Biochemist: Which surface of the target does this minibinder cover? The target is a ThiS family protein from Chloroflexota, possibly a single domain of it, and the binder has 94 residues.

Target sequence: MKVTVELTGAARAHAGVKTLSLDLPDTATYRDIVRELAKHFPQLVGWLIAPDGESFLSSNMLVINGDLATPVMVLDENPADGEHLILMSVITGG

Starting binder: SNFTDDEVKDIVKDIMYLFKILPKKPDKKSKETAKQLLDFFKGIIELVEYAEKNGIFKKAEEILGIDEKELKRIAKETKKKARKLVKELEKALQ

The two are predicted to dock like this:
Amino acid sequence: MKVTVELTGAARAHAGVKTLSLDLPDTATYRDIVRELAKHFPQLVGWLIAPDGESFLSSNMLVINGDLATPVMVLDENPADGEHLILMSVITGG
Amino acid sequence: SNFTDDEVKDIVKDIMYLFKILPKKPDKKSKETAKQLLDFFKGIIELVEYAEKNGIFKKAEEILGIDEKELKRIAKETKKKARKLVKELEKALQ
């Protein structure tokens, strides 16, 4: 399956890209997407991505097809093929 | 100290998108979900206040041609929505 991840705010600034396209097994979960983000952007681990690389820290949310989703509730669910996922990172330097 | 044009555009895009997608009621299915959403909505308030403090809306008017007054109105409403959501989640977590 193909999933597009759009990065916002601090995640975009630190990753240096606005989007990441992923080609995943059809059995993949949102947790697999977090693992891929940790691989592509190790600089986010311990800051936006939890230190184990398996979830987001609590101030980061997902937007799935225009709906705000809490990662804790969705991480073990399967994305749809062609899904556009937004990582809403609102952490500021303050 | 100074923001690039892209940084200004990104902050404004994020605030405008948050205005569009913020729910009327928070998901309160679990304490973990409620805590995650609480941190996120507080982060939105901080993002808007950061933009206000740093003159982002004035800079966005210069770069994008969007009326600063309209951007401030959207930001104020976004903060208002986030504050309401924070209050509901704090009440639910008590």

Structural biologist: It covers a largely hydrophobic strand surface, including target M61, V63, L68, I86 and M88, and the loops and helical segments around it. The binder lays its first two helices across this face, with helix 1 reaching the target's charged E6 and R12. Everything we say about binding, structures and outcomes alike, is computed rather than measured.

Biochemist: The starting binder is the current lead, then. How does E32->W, in helix 2, fare?

Structural biologist: It scores below the current lead. Binder E32 rests against target V72, whereas the tryptophan candidate has no reliably predicted placement. The large ring may be hard to accommodate, but there are no new contacts to confirm that.

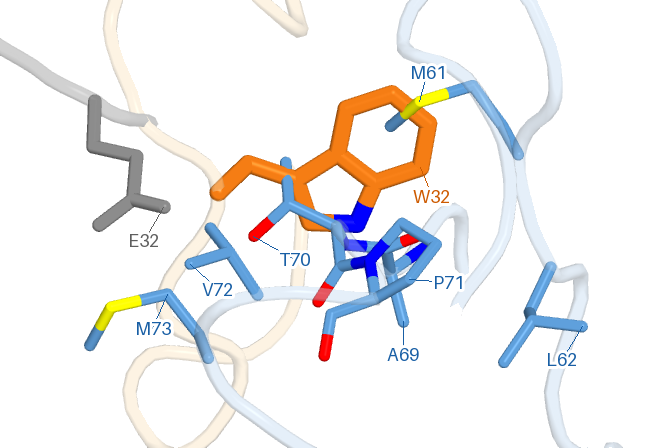
E32->W, overlaid on the earlier design's pose, with the old side chain gray, the new one orange, and target residues including T70, V72 and M73 blue. In every panel, a dashed line is a polar contact in that particular model; some don't hold up in repeat predictions, and the text doesn't count them.

Biochemist: What about I21->M, in helix 1?

Structural biologist: That swap scores below the lead too. I21 grazes target V63, G66 and L68, and with methionine the binder's position becomes uncertain. Both are hydrophobic, so isoleucine's compact, branched shape may matter.

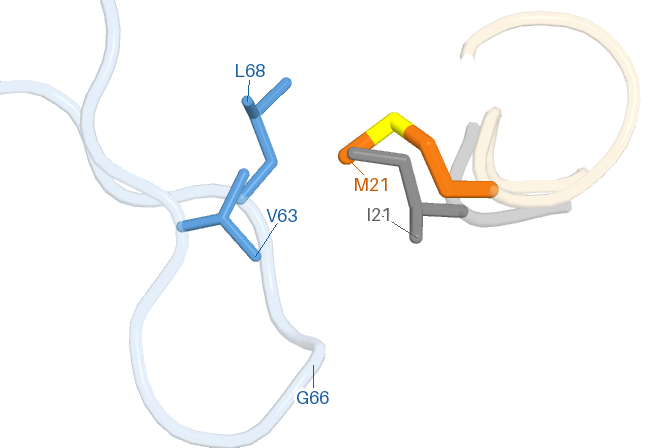
I21->M beside target V63, G66 and L68.

Biochemist: And L18->F in helix 1, together with E32->D?

Structural biologist: The pair scores below the current lead. L18 sits against target M88 and E32 against V72, but the candidate gives no trustworthy arrangement. Phenylalanine adds bulk and aspartate shortens the reach; either could be responsible.

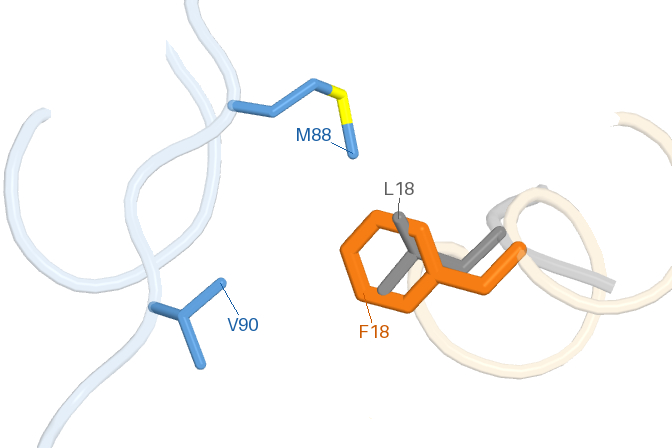
L18->F with target M88 and V90.

Biochemist: What does Q36->K do in helix 2?

Structural biologist: It scores below the lead. Q36 lies against target S58, M61 and V72, while the lysine version cannot be placed with confidence. A positive charge may suit this partly hydrophobic spot less well than a neutral amide.

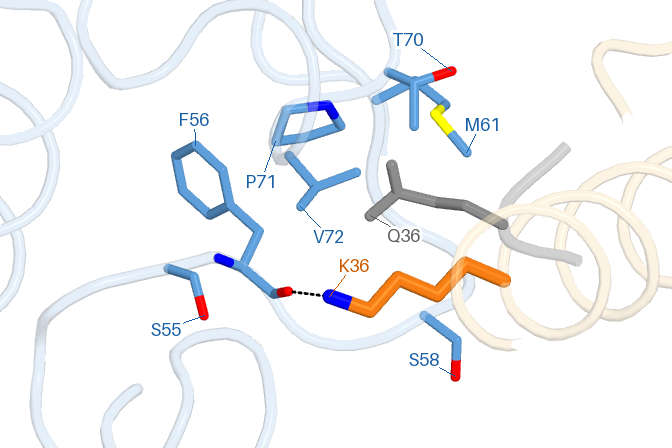
Q36->K among target S58, M61, T70 and V72.

Biochemist: How about its neighbor, L37->Q?

Structural biologist: This candidate scores above the current lead and replaces it. L37 contacts target M61 and T70. Glutamine keeps the M61 contact and makes a hydrogen bond to T70, so it plausibly suits a boundary between greasy and polar surface. Elsewhere, binder Q36 gains contact with target T70, and binder Y50 with target G93.

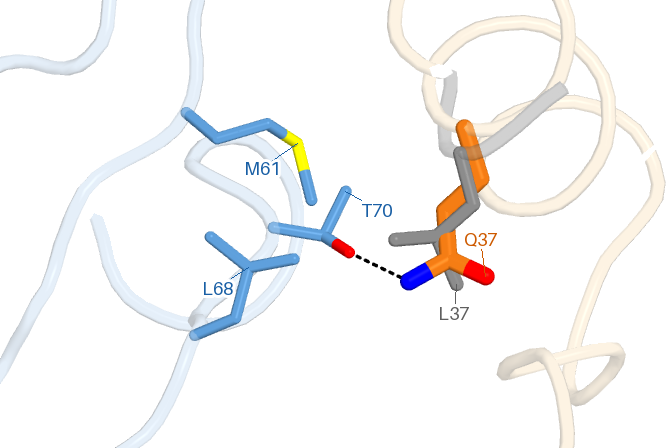
L37->Q with target M61, L68 and T70.

Biochemist: With Q37 carried forward, what comes of Q37->Y plus E46->H, also in helix 2?

Structural biologist: They score about level with the lead, which stays. Tyrosine leans on target M61 and T70 without the hydrogen bond. E46 only brushes target T92, and histidine finds no consistent partner. The hydrogen bond may therefore be dispensable, though the swaps could mask each other.

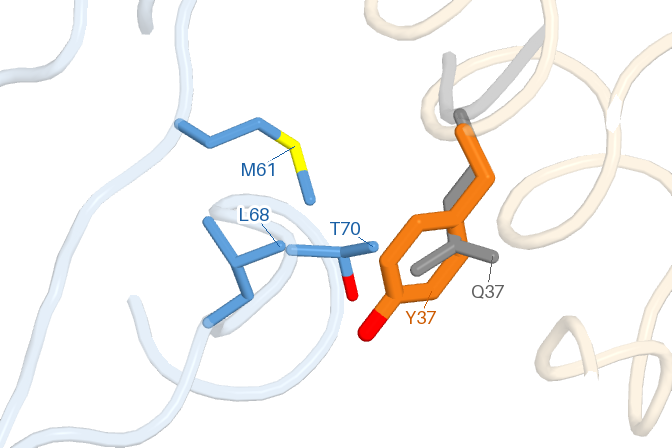
Q37->Y next to target M61, L68 and T70.

Biochemist: What happens with P23->I, in a binder loop, and F40->E, in helix 2?

Structural biologist: That candidate scores far below the current lead. P23 hardly reaches target L68, but F40 nestles among M61, L68, M88 and V90. After the swaps, no dependable complex emerges. Burying a carboxylate in that hydrophobic patch is probably costly, although losing the proline could also alter the loop.

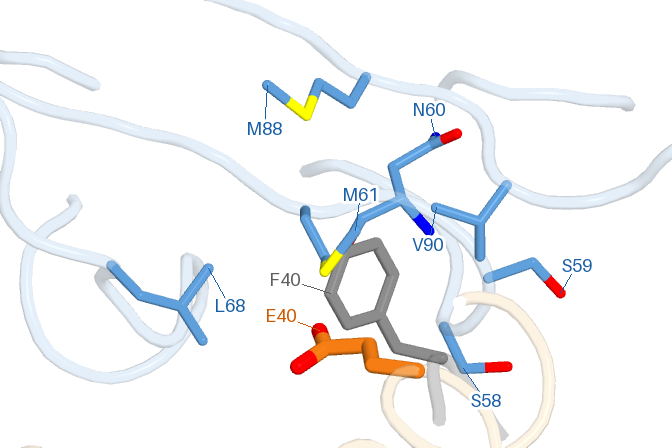
F40->E amid target M61, L68, M88 and V90.

Biochemist: And the opposite charge on its own, F40->K?

Structural biologist: It also scores below the lead. The ring that meets those hydrophobic target residues is gone, and the binder's placement is again unsettled. Since this swap stands alone, it suggests that the patch prefers a large nonpolar side chain.

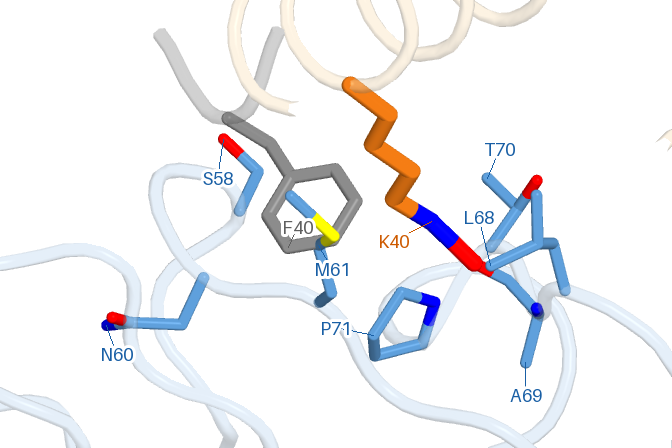
F40->K with target S58, N60, M61 and L68.

Biochemist: Back in helix 1, how does K13->Q compare?

Structural biologist: It scores roughly even with the current lead. K13 forms a salt bridge with target E6, whereas glutamine merely skims target K18. Binder Y50 also loses its contact with target G93. Neither interaction seems to contribute much.

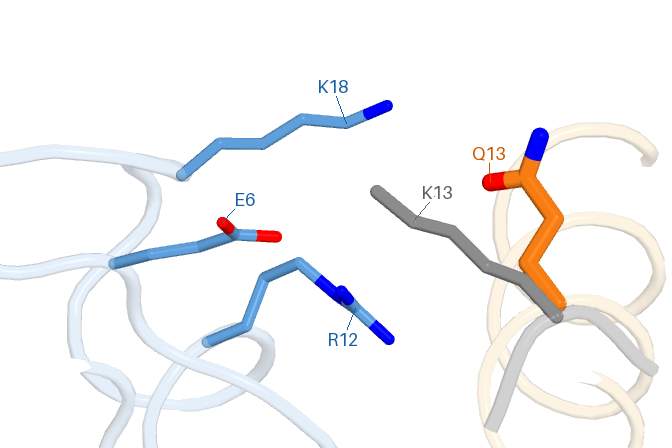
K13->Q near target E6, R12 and K18.

Biochemist: What about E46->S alone?

Structural biologist: There is no real change against the lead. Glutamate and serine both make only glancing contact with target T92, so this position appears too peripheral for its charge or length to matter much.

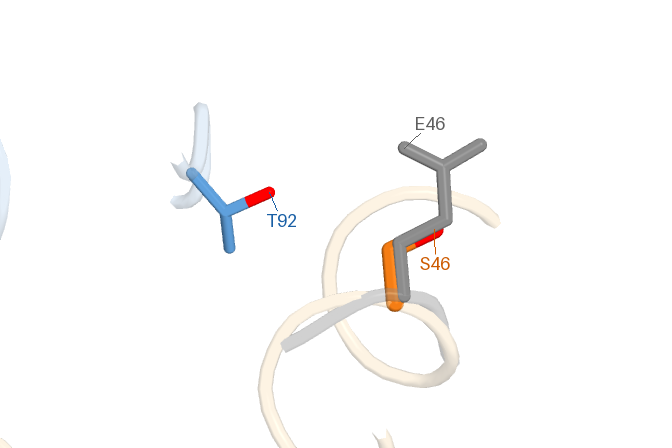
E46->S beside target T92.

Biochemist: Suppose a charge is reversed, with K13->E?

Structural biologist: The candidate scores on a par with the current lead, so K13 stays. The salt bridge to target E6 gives way to one with target K18. Having both charges nearby may help explain the tolerance, although neutral glutamine does about as well without either bridge.

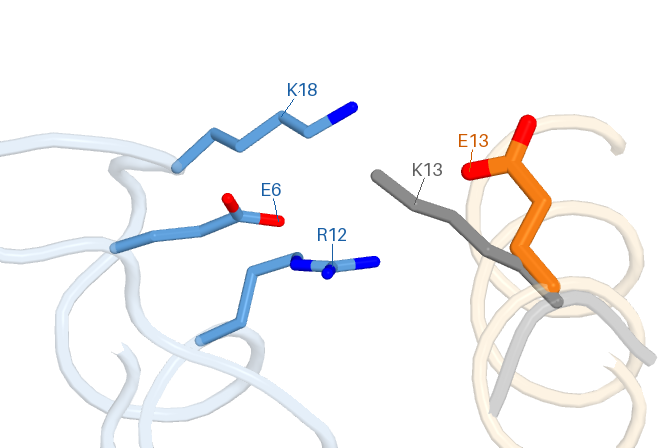
K13->E with target E6, R12 and K18.

Biochemist: How does I44->L, in helix 2, turn out?

Structural biologist: It scores above the lead and is carried forward. Either side chain only grazes target V90 in this comparison, so the local contact doesn't explain the result. The gains are on helix 1: binder D14 now meets target M88, L18 meets L68, and I21 meets V63. Meanwhile, binder Y50 loses target G93. Leucine generally favors a helix more than isoleucine does, and it may let the helices settle differently.

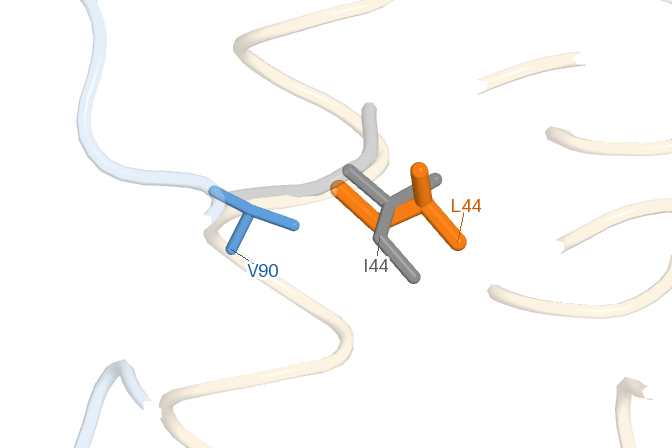
I44->L next to target V90.

Biochemist: And T33->A, earlier in that helix?

Structural biologist: Alanine scores above the current lead, and this candidate takes over. T33 contacts target T70 and M73. A33 keeps only M73, and binder K29, in the nearby loop, now lies against M73 too. A smaller, helix-friendly side chain may allow this end of the binder to sit more comfortably.

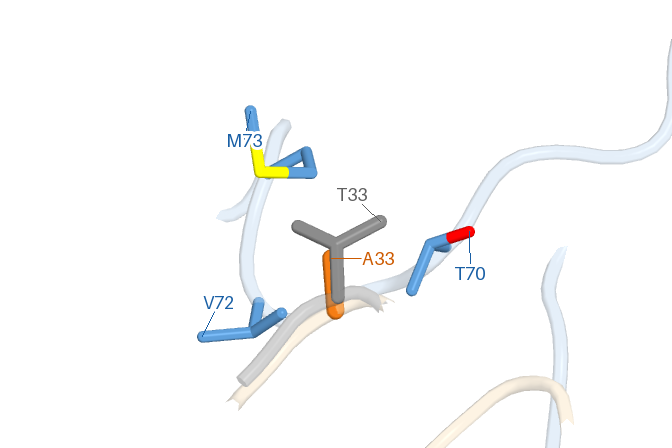
T33->A with target T70, V72 and M73.

Biochemist: What of D14->I in helix 1, combined with L47->Q in helix 2?

Structural biologist: Together they score above the lead, and both are kept. D14 rests on target M88, whereas isoleucine rests on T8. L47 presses against target T92, whereas glutamine just skims V90 and I91. Binder D10 gains a hydrogen bond to the backbone of target G9, and binder Y17 gains contact with M88. In exchange, binder L18 loses M88 and F40 loses L68. Removing a charge beside hydrophobic surface could help, but this candidate alone cannot assign the credit.

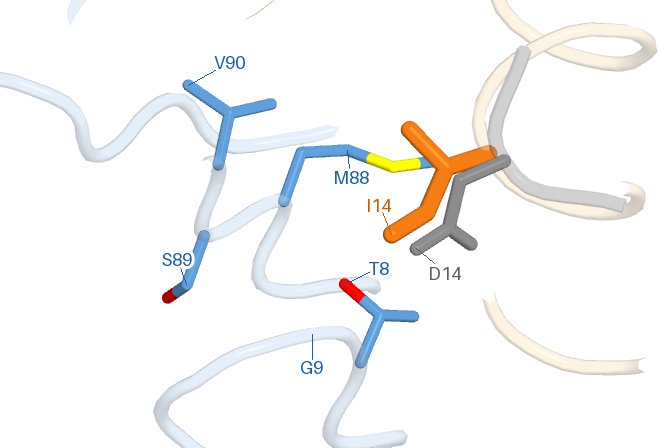
D14->I among target T8, G9 and M88.

Biochemist: On that background, how does L44->M do?

Structural biologist: It scores below the current lead. In this lead, L44 sits firmly against target V90, which methionine scarcely reaches. Binder I14 and L18 both pick up target M88, evidently without compensating. Given the isoleucine result as well, shape seems to matter here beyond hydrophobicity.

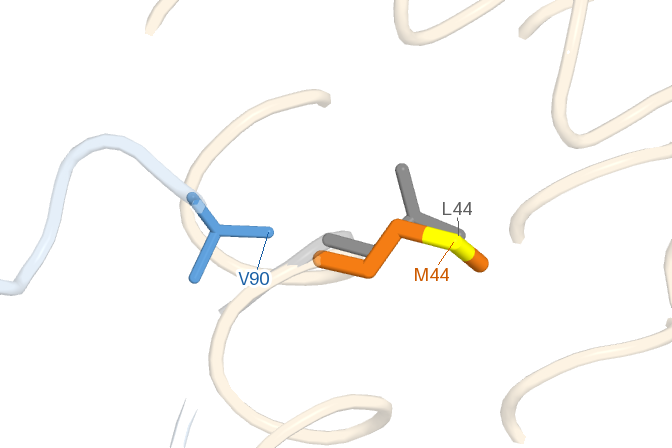
L44->M beside target V90.

Biochemist: What about the adjacent swap, G43->A?

Structural biologist: That scores below the lead. Glycine lightly touches target V90 and I91, and alanine lightly touches S59 and V90. Binder I14, D39 and Q47 gain contacts with target M88, S59 and V90, respectively, while binder L18 loses L68. The contacts offer no clear explanation, though the added methyl may shift how the helix lies against the target's loops.

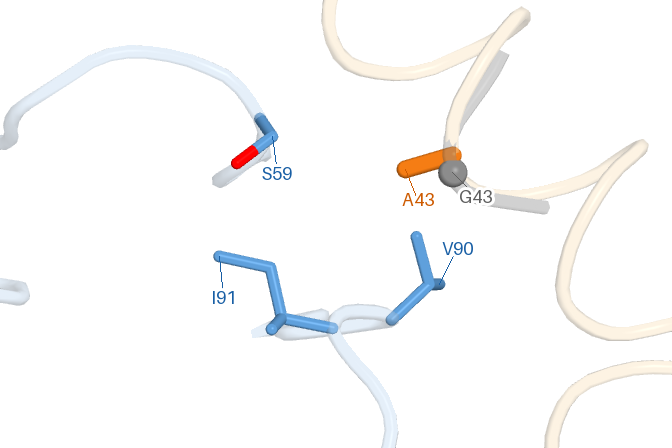
G43->A with target S59, V90 and I91.

Biochemist: How do Q36->I and E46->Q fare together?

Structural biologist: They score below the current lead. Here Q36 hydrogen-bonds to the backbone of target F56 and V72 and lies against T70 and P71. Isoleucine contacts T70 and V72, but its side chain cannot make those bonds. E46 brushes target T92 and G93, and Q46 only T92. Binder Q37 also loses target T70, and F40 loses N60. The missing amide at 36 is the likelier cause, since position 46 tolerates serine, but the swaps aren't separated.

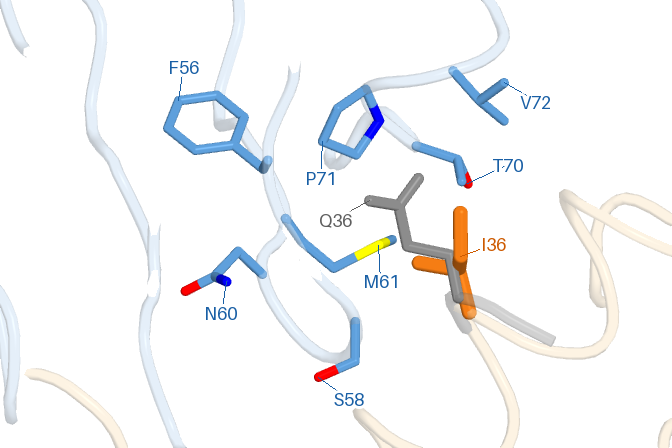
Q36->I amid target F56, T70, P71 and V72.

Biochemist: And Q47->L, which restores the starting residue?

Structural biologist: It scores about the same as the lead, so Q47 remains. Leucine turns light contact with target V90 and I91 into closer packing against V90 and T92. Binder I14, F40 and Y50 also gain target M88, L68 and T92, respectively, with no net benefit. Because position 47 accepts either residue, the earlier paired gain probably comes from D14->I.

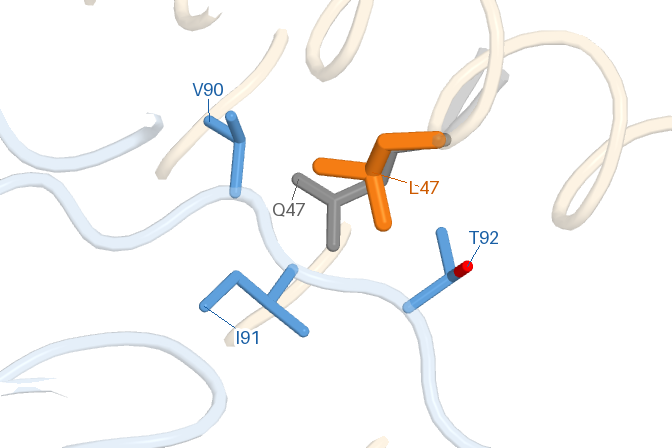
Q47->L near target V90, I91 and T92.

Biochemist: Which design comes out best overall?

Structural biologist: The one carrying D14->I, T33->A, L37->Q, I44->L and L47->Q. It scores far above the starting binder, and its interface is predicted with confidence.

Its sequence: SNFTDDEVKDIVKIIMYLFKILPKKPDKKSKEAAKQQLDFFKGLIEQVEYAEKNGIFKKAEEILGIDEKELKRIAKETKKKARKLVKELEKALQ

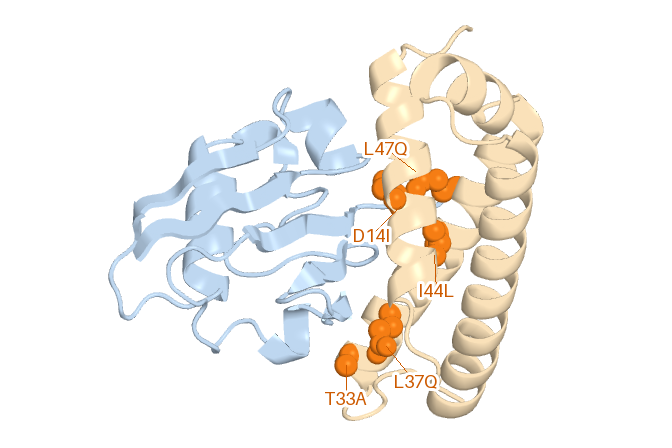
The whole final complex, with the target pale blue, the binder pale orange, and side chains that differ from the start as orange spheres.

Biochemist: So what does this target want from a binder?

Structural biologist: The predictions favor a hydrophobic center with well-placed polar groups beside it. Binder F40 lies against target M61, M88 and V90 and reaches S59 and N60. Binder Y17 covers target V63, I86 and M88, while L18, I21 and F41 gather around target L68. At binder position 44, near target V90, leucine is preferred to isoleucine or methionine.

Beside that center, they favor glutamine at 36, where it can bond to the target backbone, and glutamine over leucine at 37, where tyrosine may also serve. Binder D10 and D39 add modelled hydrogen bonds to target G9 and S58, though no swap tests them. Isoleucine appears preferable to aspartate at 14, and small residues do better at 33 and 43, alanine and glycine respectively.

The predictions disfavor a charge in place of F40, lysine at 36, tryptophan at 32 and methionine at 21. Binder positions 13, 46 and 47 look tolerant, and extra contacts alone do not guarantee better predicted binding.